The target is an IS116/IS110/IS902 family transposase from Actinomycetes.

Target sequence: MQLQDNHQQLRTLANHAAPGLQELPGIGPVAAAIIVCAYSQAGRIRSEAAFAALGGVAPIPASSGNTTRHRLSRAGDRQLNRAFDIIVRTRMISDPTTRTYVARRTAEGMTTRETRRCLKRYVCRSVFRHLQAAA

Starting nanobody, numbered sequentially along the chain: EVQLVESGGGLVQPGGSLRLSCTASGMSFSLYLEGWYRQAPGNQRELAATIVSGSRTFYADSVKGRFTISRDKNTVYLQMNSLKPEDTAVYYCHLFVISRRLGFSTYWGQGTQVTVSS

Modelled complex:
Amino acid sequence: MQLQDNHQQLRTLANHAAPGLQELPGIGPVAAAIIVCAYSQAGRIRSEAAFAALGGVAPIPASSGNTTRHRLSRAGDRQLNRAFDIIVRTRMISDPTTRTYVARRTAEGMTTRETRRCLKRYVCRSVFRHLQAAA
Amino acid sequence: EVQLVESGGGLVQPGGSLRLSCTASGMSFSLYLEGWYRQAPGNQRELAATIVSGSRTFYADSVKGRFTISRDKNTVYLQMNSLKPEDTAVYYCHLFVISRRLGFSTYWGQGTQVTVSS
């Protein structure tokens, strides 16, 4: 199997599992597959906060050393977090709405890392709402 | 190292049933998708059923309600009921394994012929 054929097959599988997810900006077949697998493997995810915790994007209080000692930490955790990073990076390059947002936050004095963190939370919320609607 | 071993194809009459099996060996999986594809002569290979990380299942409209994909231990099954001549095809077991570094590996079984003859 060639890599290109594998991507098309993965696109088909992910569309079966989460119709329309790949229509969201920056979500390709690999990212969609990771999202669907992590969501399915984690069992029943009932809230945005739980999904954010699974993806490692939940806010962490700056002054607490033990607020995240129990995370939904498995192989899906790290892959889901990286999938969100890829989506954000792709949007920052090619999505006009995201580029406008980044320009505004930069003018407000936010660092690129802070802005990416905010975008990751937004992507996570958007993806979770999509998965909920498709269920 | 990962090997997919399929079985269960054959000849059946319309309305009959078959159960396909696909046993995976050689790997411990973290995130994976398993599927059964089918290919009739002269057509492109099409997805019939998917099971996502041993949990959520999804079906093509043409087989929904008649086929059931499931997983037990290292074996994925496709239970095919109420078979129609249109289900005649080579059925392929397929596995995507998503690695910890966002790569993936894919594996195919050899294919098993299912023939529904009136």
């Amino acid at each position: 199997m060639q890599l290109q054929d594998n991507h098309q097959q993965l696109r088909t599988l992910a569309n079966h599992a989460a119709p329309g997810l790949q229509e969201l900006p920056g979500i390709g077949p690999v990212a969609a597959a990771i999202i669907v697998c992590a969501y399915s493997q984690a069992g029943r995810i009932r809230s945005e906060a739980a999904f954010a915790a699974l993806g490692g994007v939940a806010p962490i209080p700056a002054s607490s050393g033990n607020t995240t000692r129990h995370r939904l930490s498995r192989a899906g955790d790290r892959q889901l977090n990286r999938a969100f990073d890829i989506i954000v990076r792709t949007r920052m390059i090619s999505d006009p709405t995201t580029r406008t947002y980044v320009a505004r936050r930069t003018a407000e004095g936010m660092t690129t890392r802070e802005t990416r963190r905010c975008l990751k939370r937004y992507v996570c919320r958007s993806v979770f709402r999509h998965l909920q609607a498709a269920a | 190292e990962v090997q997919l071993v399929e079985s269960g194809g054959g000849l059946v009459q319309p309305g009959g049933s078959l159960r396909l099996s696909c046993t995976a060996s050689g790997m411990s999986f973290s995130l994976y998708l398993e599927g059964w594809y089918r290919q009739a002569p002269g057509n492109q290979r099409e997805l019939a059923a998917t099971i996502v990380s041993g949990s959520r299942t999804f079906y093509a409209d043409s087989v929904k309600g008649r086929f059931t994909i499931s997983r037990d231990k290292n074996t994925v099954y496709l239970q095919m009921n109420s078979l129609k001549p249109e289900d005649t095809a080579v059925y392929y077991c397929h596995l995507f394994v998503i690695s910890r570094r966002l790569g993936f590996s894919t594996y195919w079984g050899q294919g098993t012929q299912v023939t529904v003859s009136s």

All structures and effects on binding described here are computed predictions, not laboratory measurements.

Trial 1. In the starting design, which is the first reference, binder Phe58 in CDR2 rests against target His16 and Ala17. Is p.Phe58His favourable or unfavourable for binding?

Prediction: Neither; it looks neutral, and the reference stays. His58 keeps the same neighbours and hydrogen bonds to the backbone of target His16, while binder Leu31 leaves target Gly76. Either ring seems able to cover this patch.

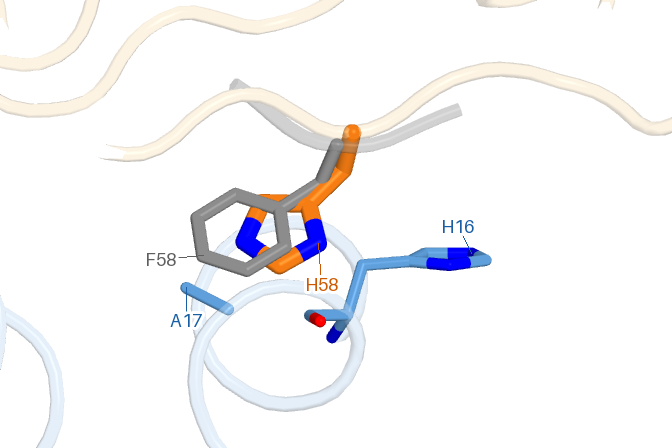
The p.Phe58His swap beside target His16 and Ala17, with the old side chain gray, the new one orange and target residues blue. Each close-up shows one of several predicted models, with close polar atoms joined by dashes; some don't hold up in repeat predictions, and the text doesn't count them.

Trial 2. Binder Leu102 in CDR3 lies against target Ile34, Arg82 and Ile86. Does the p.Leu102Asn variant retain, exceed or fall short of the reference's binding?

Prediction: It retains it, and the swap is not adopted. The polar Asn102 makes no lasting contact with the target, which suggests that leucine contributes little here.

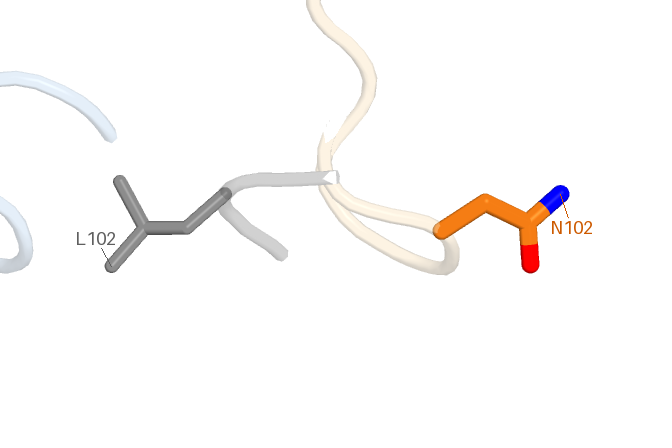
The p.Leu102Asn swap, with the old binder overlaid on the new pose and no target residue near enough to draw.

Trial 3. Binder Arg56 in CDR2 touches target Ser40, and binder Leu102 meets target Ile34, Arg82 and Ile86. What binding outcome is expected for p.Arg56Glu/p.Leu102Asp?

Prediction: Likely impaired relative to the reference, so both swaps are dropped. Glu56 hydrogen bonds to target His16, and Asp102 finds no stable partner. The binder shifts, and its Ile98 loses a backbone hydrogen bond to target Gln79. The added negative charge may suit this surface poorly, but the effects of the two swaps cannot be separated.

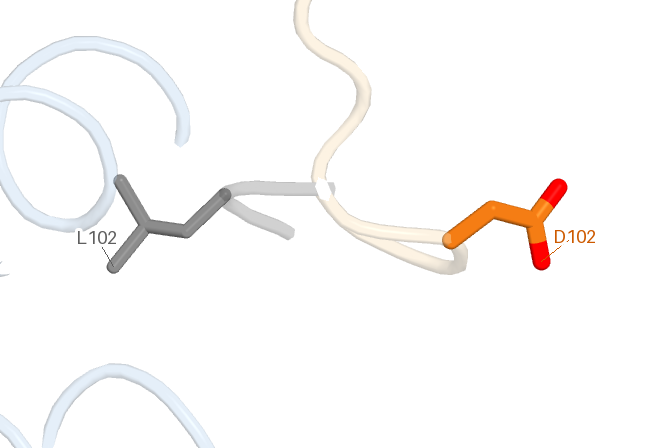
The p.Leu102Asp swap, with the old binder superimposed on the new pose and no target residue within drawing range.

Trial 4. Binder Ser30 in CDR1 hydrogen bonds through its backbone to target Gln41, while binder Leu102 contacts target Ile34, Arg82 and Ile86. Is p.Ser30Leu/p.Leu102Phe favourable or unfavourable?

Prediction: Neither; the pair looks neutral and is not kept. Leu30 preserves the bond, plausibly because a backbone interaction needs no particular side chain. Phe102 does not settle onto the target in this design, and contacts elsewhere are both gained and lost.

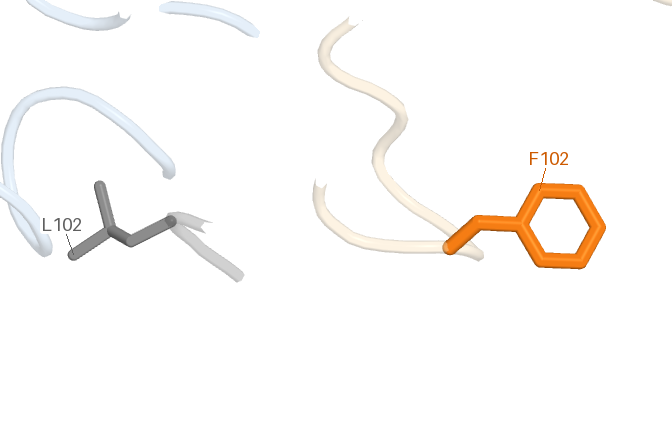
The p.Leu102Phe swap, with the old binder placed on the new pose and no target residue close enough to show.

Trial 5. Binder Phe104 in CDR3 sits among target Asn6, His7, Leu10 and Val30. Does the p.Phe104Gly variant retain, exceed or fall short of the reference's binding?

Prediction: It retains it, and the reference is unchanged. Glycine gives up the ring's contacts, while binder Thr50 and the backbone of binder Tyr59 gain hydrogen bonds to target His16. These may compensate, or the ring may matter less than its contacts suggest.

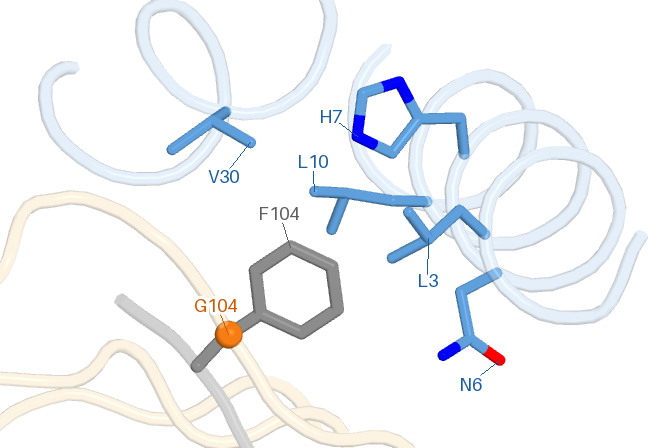
The p.Phe104Gly swap with target Leu3, Asn6, His7, Leu10 and Val30.

Trial 6. Binder Tyr59 in CDR2 has no persistent target contact, and binder His94, at the base of CDR3, only grazes target Gln9. How is p.Tyr59Gly/p.His94Pro expected to affect binding?

Prediction: Binding is likely impaired, and the pair is discarded. No reliable placement of the binder emerges, so contacts cannot explain the result. Glycine loosens a backbone and proline can interrupt a strand, so either might disturb the nanobody's own fold.

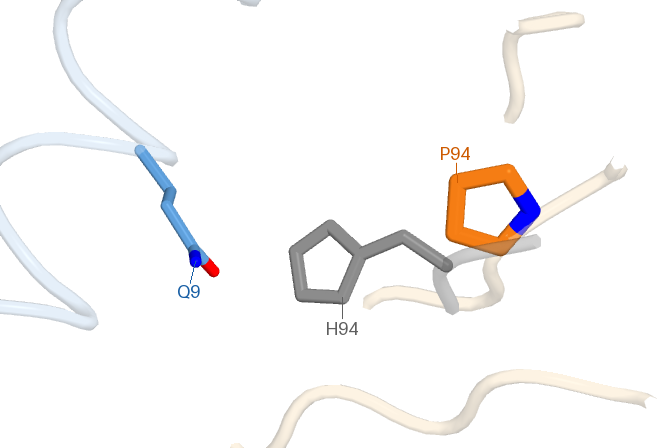
The p.His94Pro swap beside target Gln9.

Trial 7. In the binder's CDR3, Phe96 presses on target Asn6, Gln9, Leu10 and Leu13, and binder Arg101 brushes target Arg82. Is p.Phe96Leu/p.Arg101Ser favourable or unfavourable?

Prediction: Favourable, and this variant becomes the reference. Leu96 confines itself to target Leu10 and Leu13, while Ser101 still only skims target Arg82. Binder Thr50 and the backbone of binder Ala60 gain hydrogen bonds to target His16, although binder Arg100 approaches the like-charged target Arg78. Leucine may fit the nonpolar part of the helix more neatly, or shedding a positive charge may help near the target's arginines. Neither swap is tested alone.

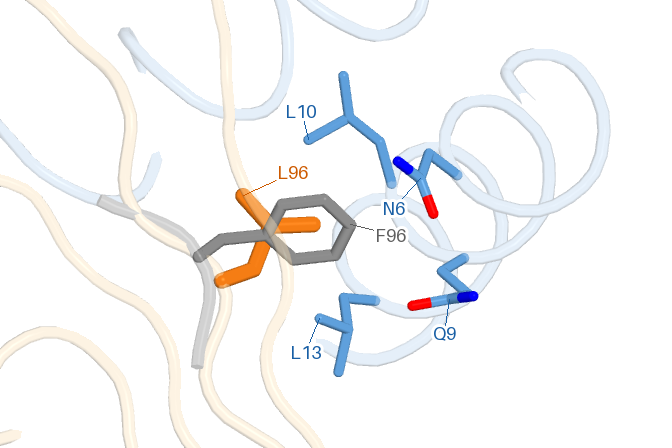
The p.Phe96Leu swap with target Asn6, Gln9, Leu10 and Leu13.

Trial 8. Binder Phe58 covers target His16 and Ala17. Binder Thr106 in CDR3 touches target Asn6 and Gln9, hydrogen bonding to the former. Does p.Phe58Tyr/p.Thr106Ser retain, exceed or fall short of the reference's binding?

Prediction: It retains it, and neither swap is carried forward. Tyr58 covers the same patch, and Ser106 stays against target Asn6 but bonds to target Gln9 instead. Keeping a ring at one site and a hydroxyl at the other probably leaves the chemistry much the same.

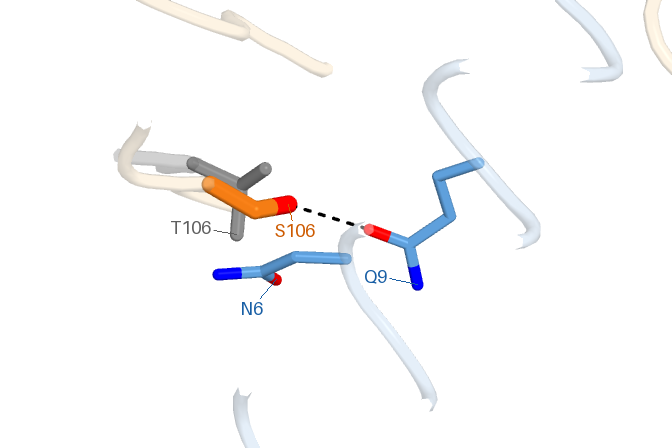
The p.Thr106Ser swap beside target Asn6 and Gln9.

Trial 9. Binder Phe104 still contacts target Asn6, His7, Leu10 and Val30. What binding outcome is expected for p.Phe104Tyr?

Prediction: Likely comparable to the reference, which stays. Tyr104 keeps those contacts and adds a hydrogen bond to the backbone of target His7. Since glycine is also tolerated in trial 5, this side chain appears to have little influence.

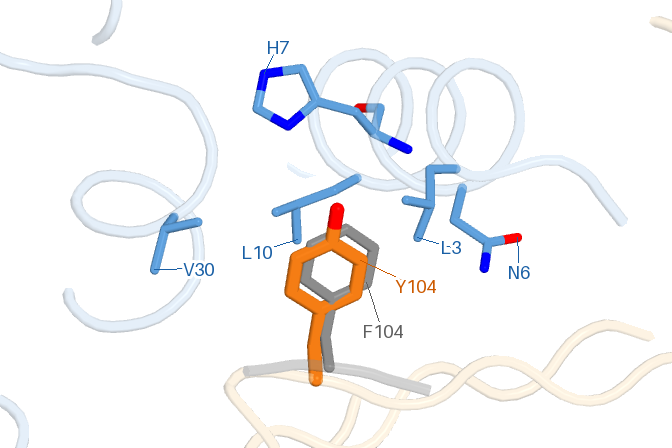
The p.Phe104Tyr swap with target Leu3, Asn6, His7, Leu10 and Val30.

Trial 10. Binder Arg56 now lies along target Tyr39 and Ser40. Is p.Arg56Phe favourable or unfavourable for binding?

Prediction: Strongly unfavourable, so arginine stays. The modelled complex is too uncertain for new contacts to be read. A rigid, nonpolar ring may be a poor substitute for a flexible, charged side chain near the end of this target helix.

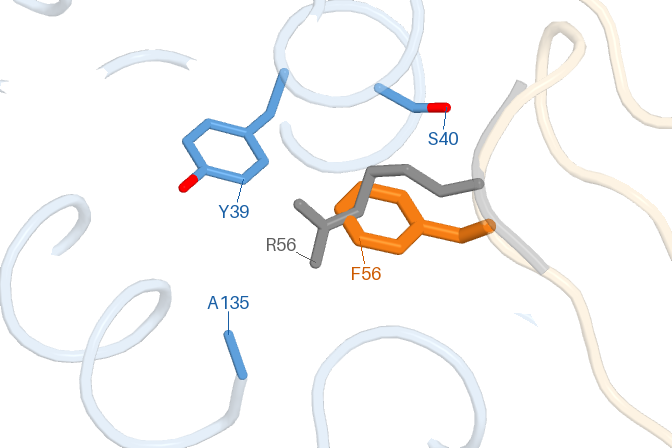
The p.Arg56Phe swap with target Tyr39, Ser40 and Ala135.

Trial 11. Binder Arg56 touches target Tyr39 and Ser40, and the backbone of binder Ser99 in CDR3 hydrogen bonds to target Gln79. Does p.Arg56Tyr/p.Ser99Thr retain, exceed or fall short of the reference's binding?

Prediction: It falls far short and is set aside. Again, the binder has no dependable position on the target. The resemblance to trial 10 casts suspicion on the ring at position 56, though Thr99 may contribute.

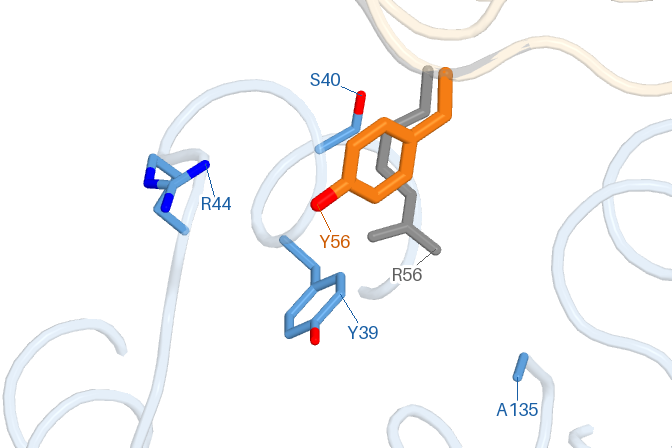
The p.Arg56Tyr swap with target Tyr39, Ser40, Arg44 and Ala135.

Trial 12. In the current reference, binder Leu102 touches only target Ile34. What binding outcome is expected for p.Leu102Phe?

Prediction: Likely improved, and the variant becomes the new reference. Phe102 reaches target Val30 and Ile34 on one helix and target Gln79, Arg82, Ala83 and Ile86 on another. The larger ring probably fills a mostly nonpolar groove between them. The same swap makes no lasting contact in trial 4, where it comes with p.Ser30Leu and without the trial 7 swaps, so its benefit seems to depend on the rest of the binder.

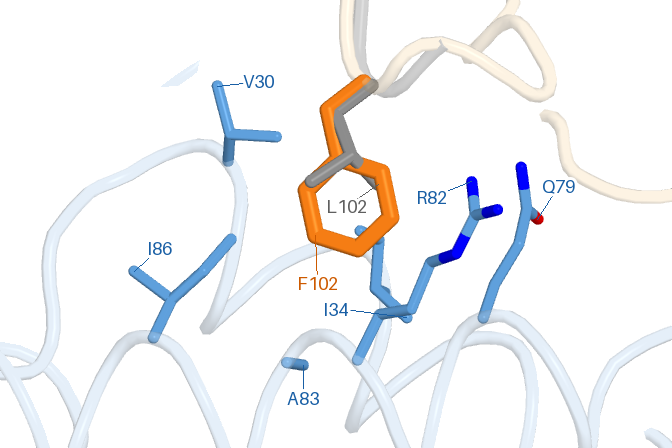
The p.Leu102Phe swap with target Val30, Ile34, Gln79, Arg82, Ala83 and Ile86.

Trial 13. With Phe102 in the binder, its Arg56 still rests on target Tyr39 and Ser40. Is p.Arg56Phe favourable or unfavourable in this setting?

Prediction: Strongly unfavourable, and the swap is rejected. Phe56 makes a backbone hydrogen bond to target Ser40 but lacks arginine's packing. Binder Thr50 and Ala60 lose their bonds to target His16, and binder Ser53 loses its bond to target Gln41. Arginine may therefore help seat the whole CDR2 region.

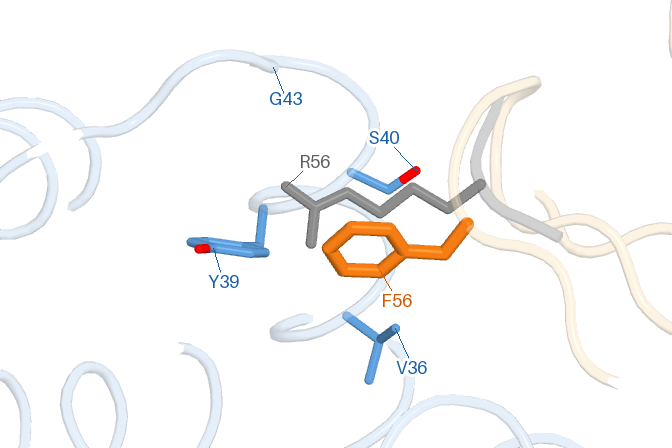
The p.Arg56Phe swap with target Val36, Tyr39, Ser40 and Gly43.

Trial 14. Binder Leu31 in CDR1 leans on target Cys37 and Gln79. Does the p.Leu31Arg variant retain, exceed or fall short of the reference's binding?

Prediction: It exceeds it and takes over as the reference. Arg31 lies against target Cys37 and Ala38, hydrogen bonds to target Gln41 and Gln79, and forms a salt bridge with target Asp77. Binder Trp108 also picks up target Leu3. Arginine likely suits this mixed patch because its hydrocarbon stem supplies packing while its charged tip makes polar bonds that leucine cannot.

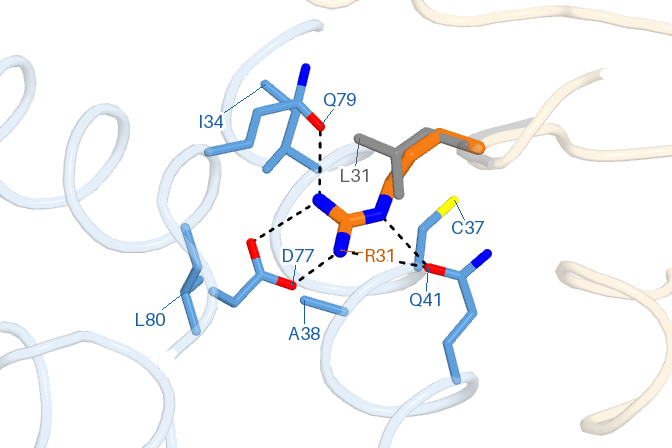
The p.Leu31Arg swap with target Cys37, Ala38, Gln41, Asp77 and Gln79.

Trial 15. The reference now carries Arg31, and its Arg56 remains against target Tyr39 and Ser40. What binding outcome is expected for p.Arg56Phe here?

Prediction: Likely much impaired relative to the reference, which stands. Phe56 contacts target Ala17, Val36 and Tyr39, but binder framework residue Leu47 parts from target Thr12 and His16, and binder Thr50 loses its bond to that histidine. The ring's local packing seems to come at the expense of the neighbouring interface.

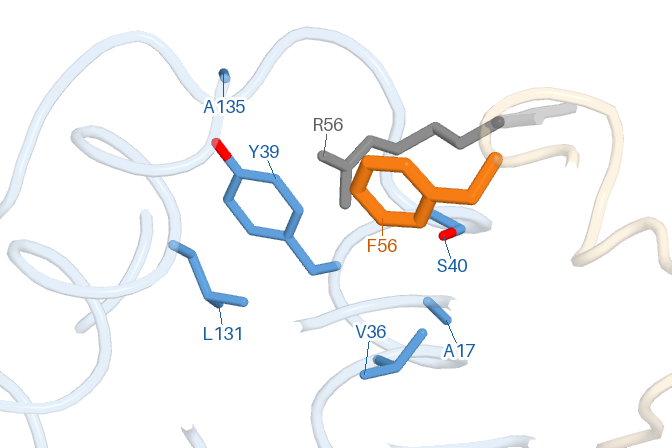
The p.Arg56Phe swap with target Ala17, Val36, Tyr39 and Ser40.

Trial 16. Binder Arg31 engages target Cys37, Ala38, Gln41, Asp77 and Gln79, and binder Val52 in CDR2 sits against target Val36, Cys37 and Ser40. Is p.Arg31Ile/p.Val52Phe favourable or unfavourable?

Prediction: Strongly unfavourable; neither swap is kept. Ile31 touches target Ile34, Cys37 and Gln79 but makes none of arginine's polar bonds. Phe52 leaves target Ser40 and extends to target Leu13 and Ala17, while binder Ser30, Leu33 and Leu47 lose contacts. Both the missing salt bridge and the extra bulk could contribute.

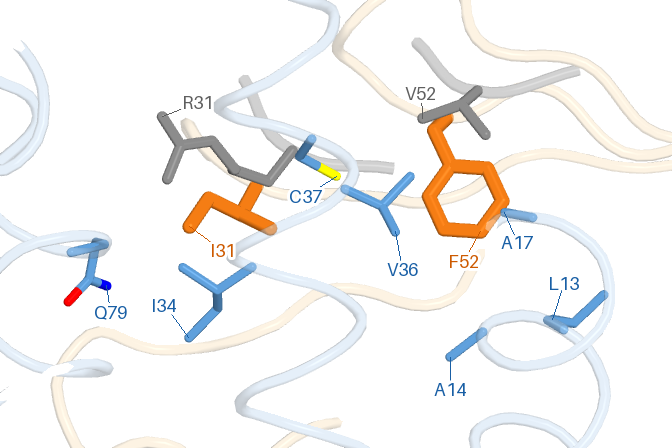
The p.Arg31Ile/p.Val52Phe swaps with target Leu13, Ala17, Ile34, Val36, Cys37 and Gln79.

Trial 17. Binder Val52 meets target Val36, Cys37 and Ser40, and binder Phe104 meets target Asn6, His7, Leu10 and Val30. Does p.Val52Phe/p.Phe104Tyr retain, exceed or fall short of the reference's binding?

Prediction: It falls far short, and the reference holds. Tyr104 adds hydrogen bonding to target His7, and Phe52 spreads onto target Leu13, Ala14 and Ala17. Binder Leu33 loses target Cys37, and binder Leu47 loses target Thr12 and His16. Because p.Phe104Tyr alone looks neutral in an earlier reference, Phe52 is the likelier cause, perhaps by wedging the surfaces apart.

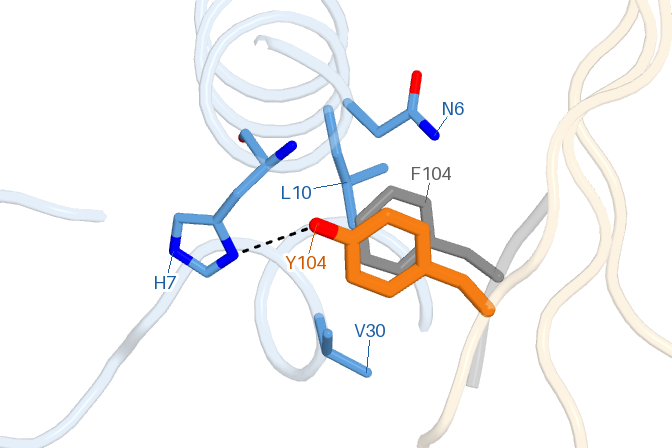
The p.Phe104Tyr swap with target Asn6, His7, Leu10 and Val30.

The best design overall comes from trial 14 and carries p.Leu31Arg/p.Phe96Leu/p.Arg101Ser/p.Leu102Phe. Its predicted binding is far better than that of the starting nanobody, with moderate confidence in the modelled interface.

Final sequence: EVQLVESGGGLVQPGGSLRLSCTASGMSFSRYLEGWYRQAPGNQRELAATIVSGSRTFYADSVKGRFTISRDKNTVYLQMNSLKPEDTAVYYCHLLVISRSFGFSTYWGQGTQVTVSS

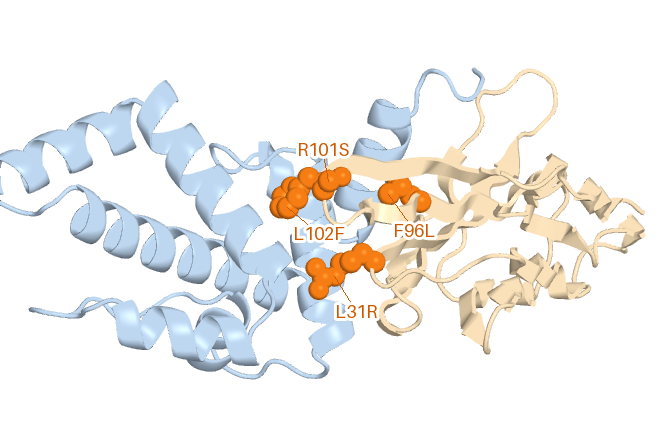
The whole final complex, with the target pale blue, the binder pale orange and the side chains that differ from the start as orange spheres.

Against this target, the predictions favour nonpolar side chains sized to fit its helices, supported by polar bonds to target His16, Gln41, Asp77 and Gln79. Binder position 31 does best with arginine, which reaches target Asp77. Leucine at binder position 96, against target Leu10 and Leu13, is favoured in combination with serine at 101. In that setting, phenylalanine at 102 can span the groove between target Ile34 and Ile86.

The predictions also favour keeping binder Arg56 beside target Tyr39 and Ser40, and the compact binder Val52 beside target Val36 and Cys37. Binder position 58 accepts other rings, 104 accepts glycine or tyrosine, and 106 accepts serine, all without a clear gain. The firmest warning is against an aromatic residue at 56. Paired swaps also argue against bulk at 52, acidic residues at 56 and 102 together, and glycine at 59 with proline at 94. New local contacts tend not to improve predicted binding when they cost the binder its contacts around target His16.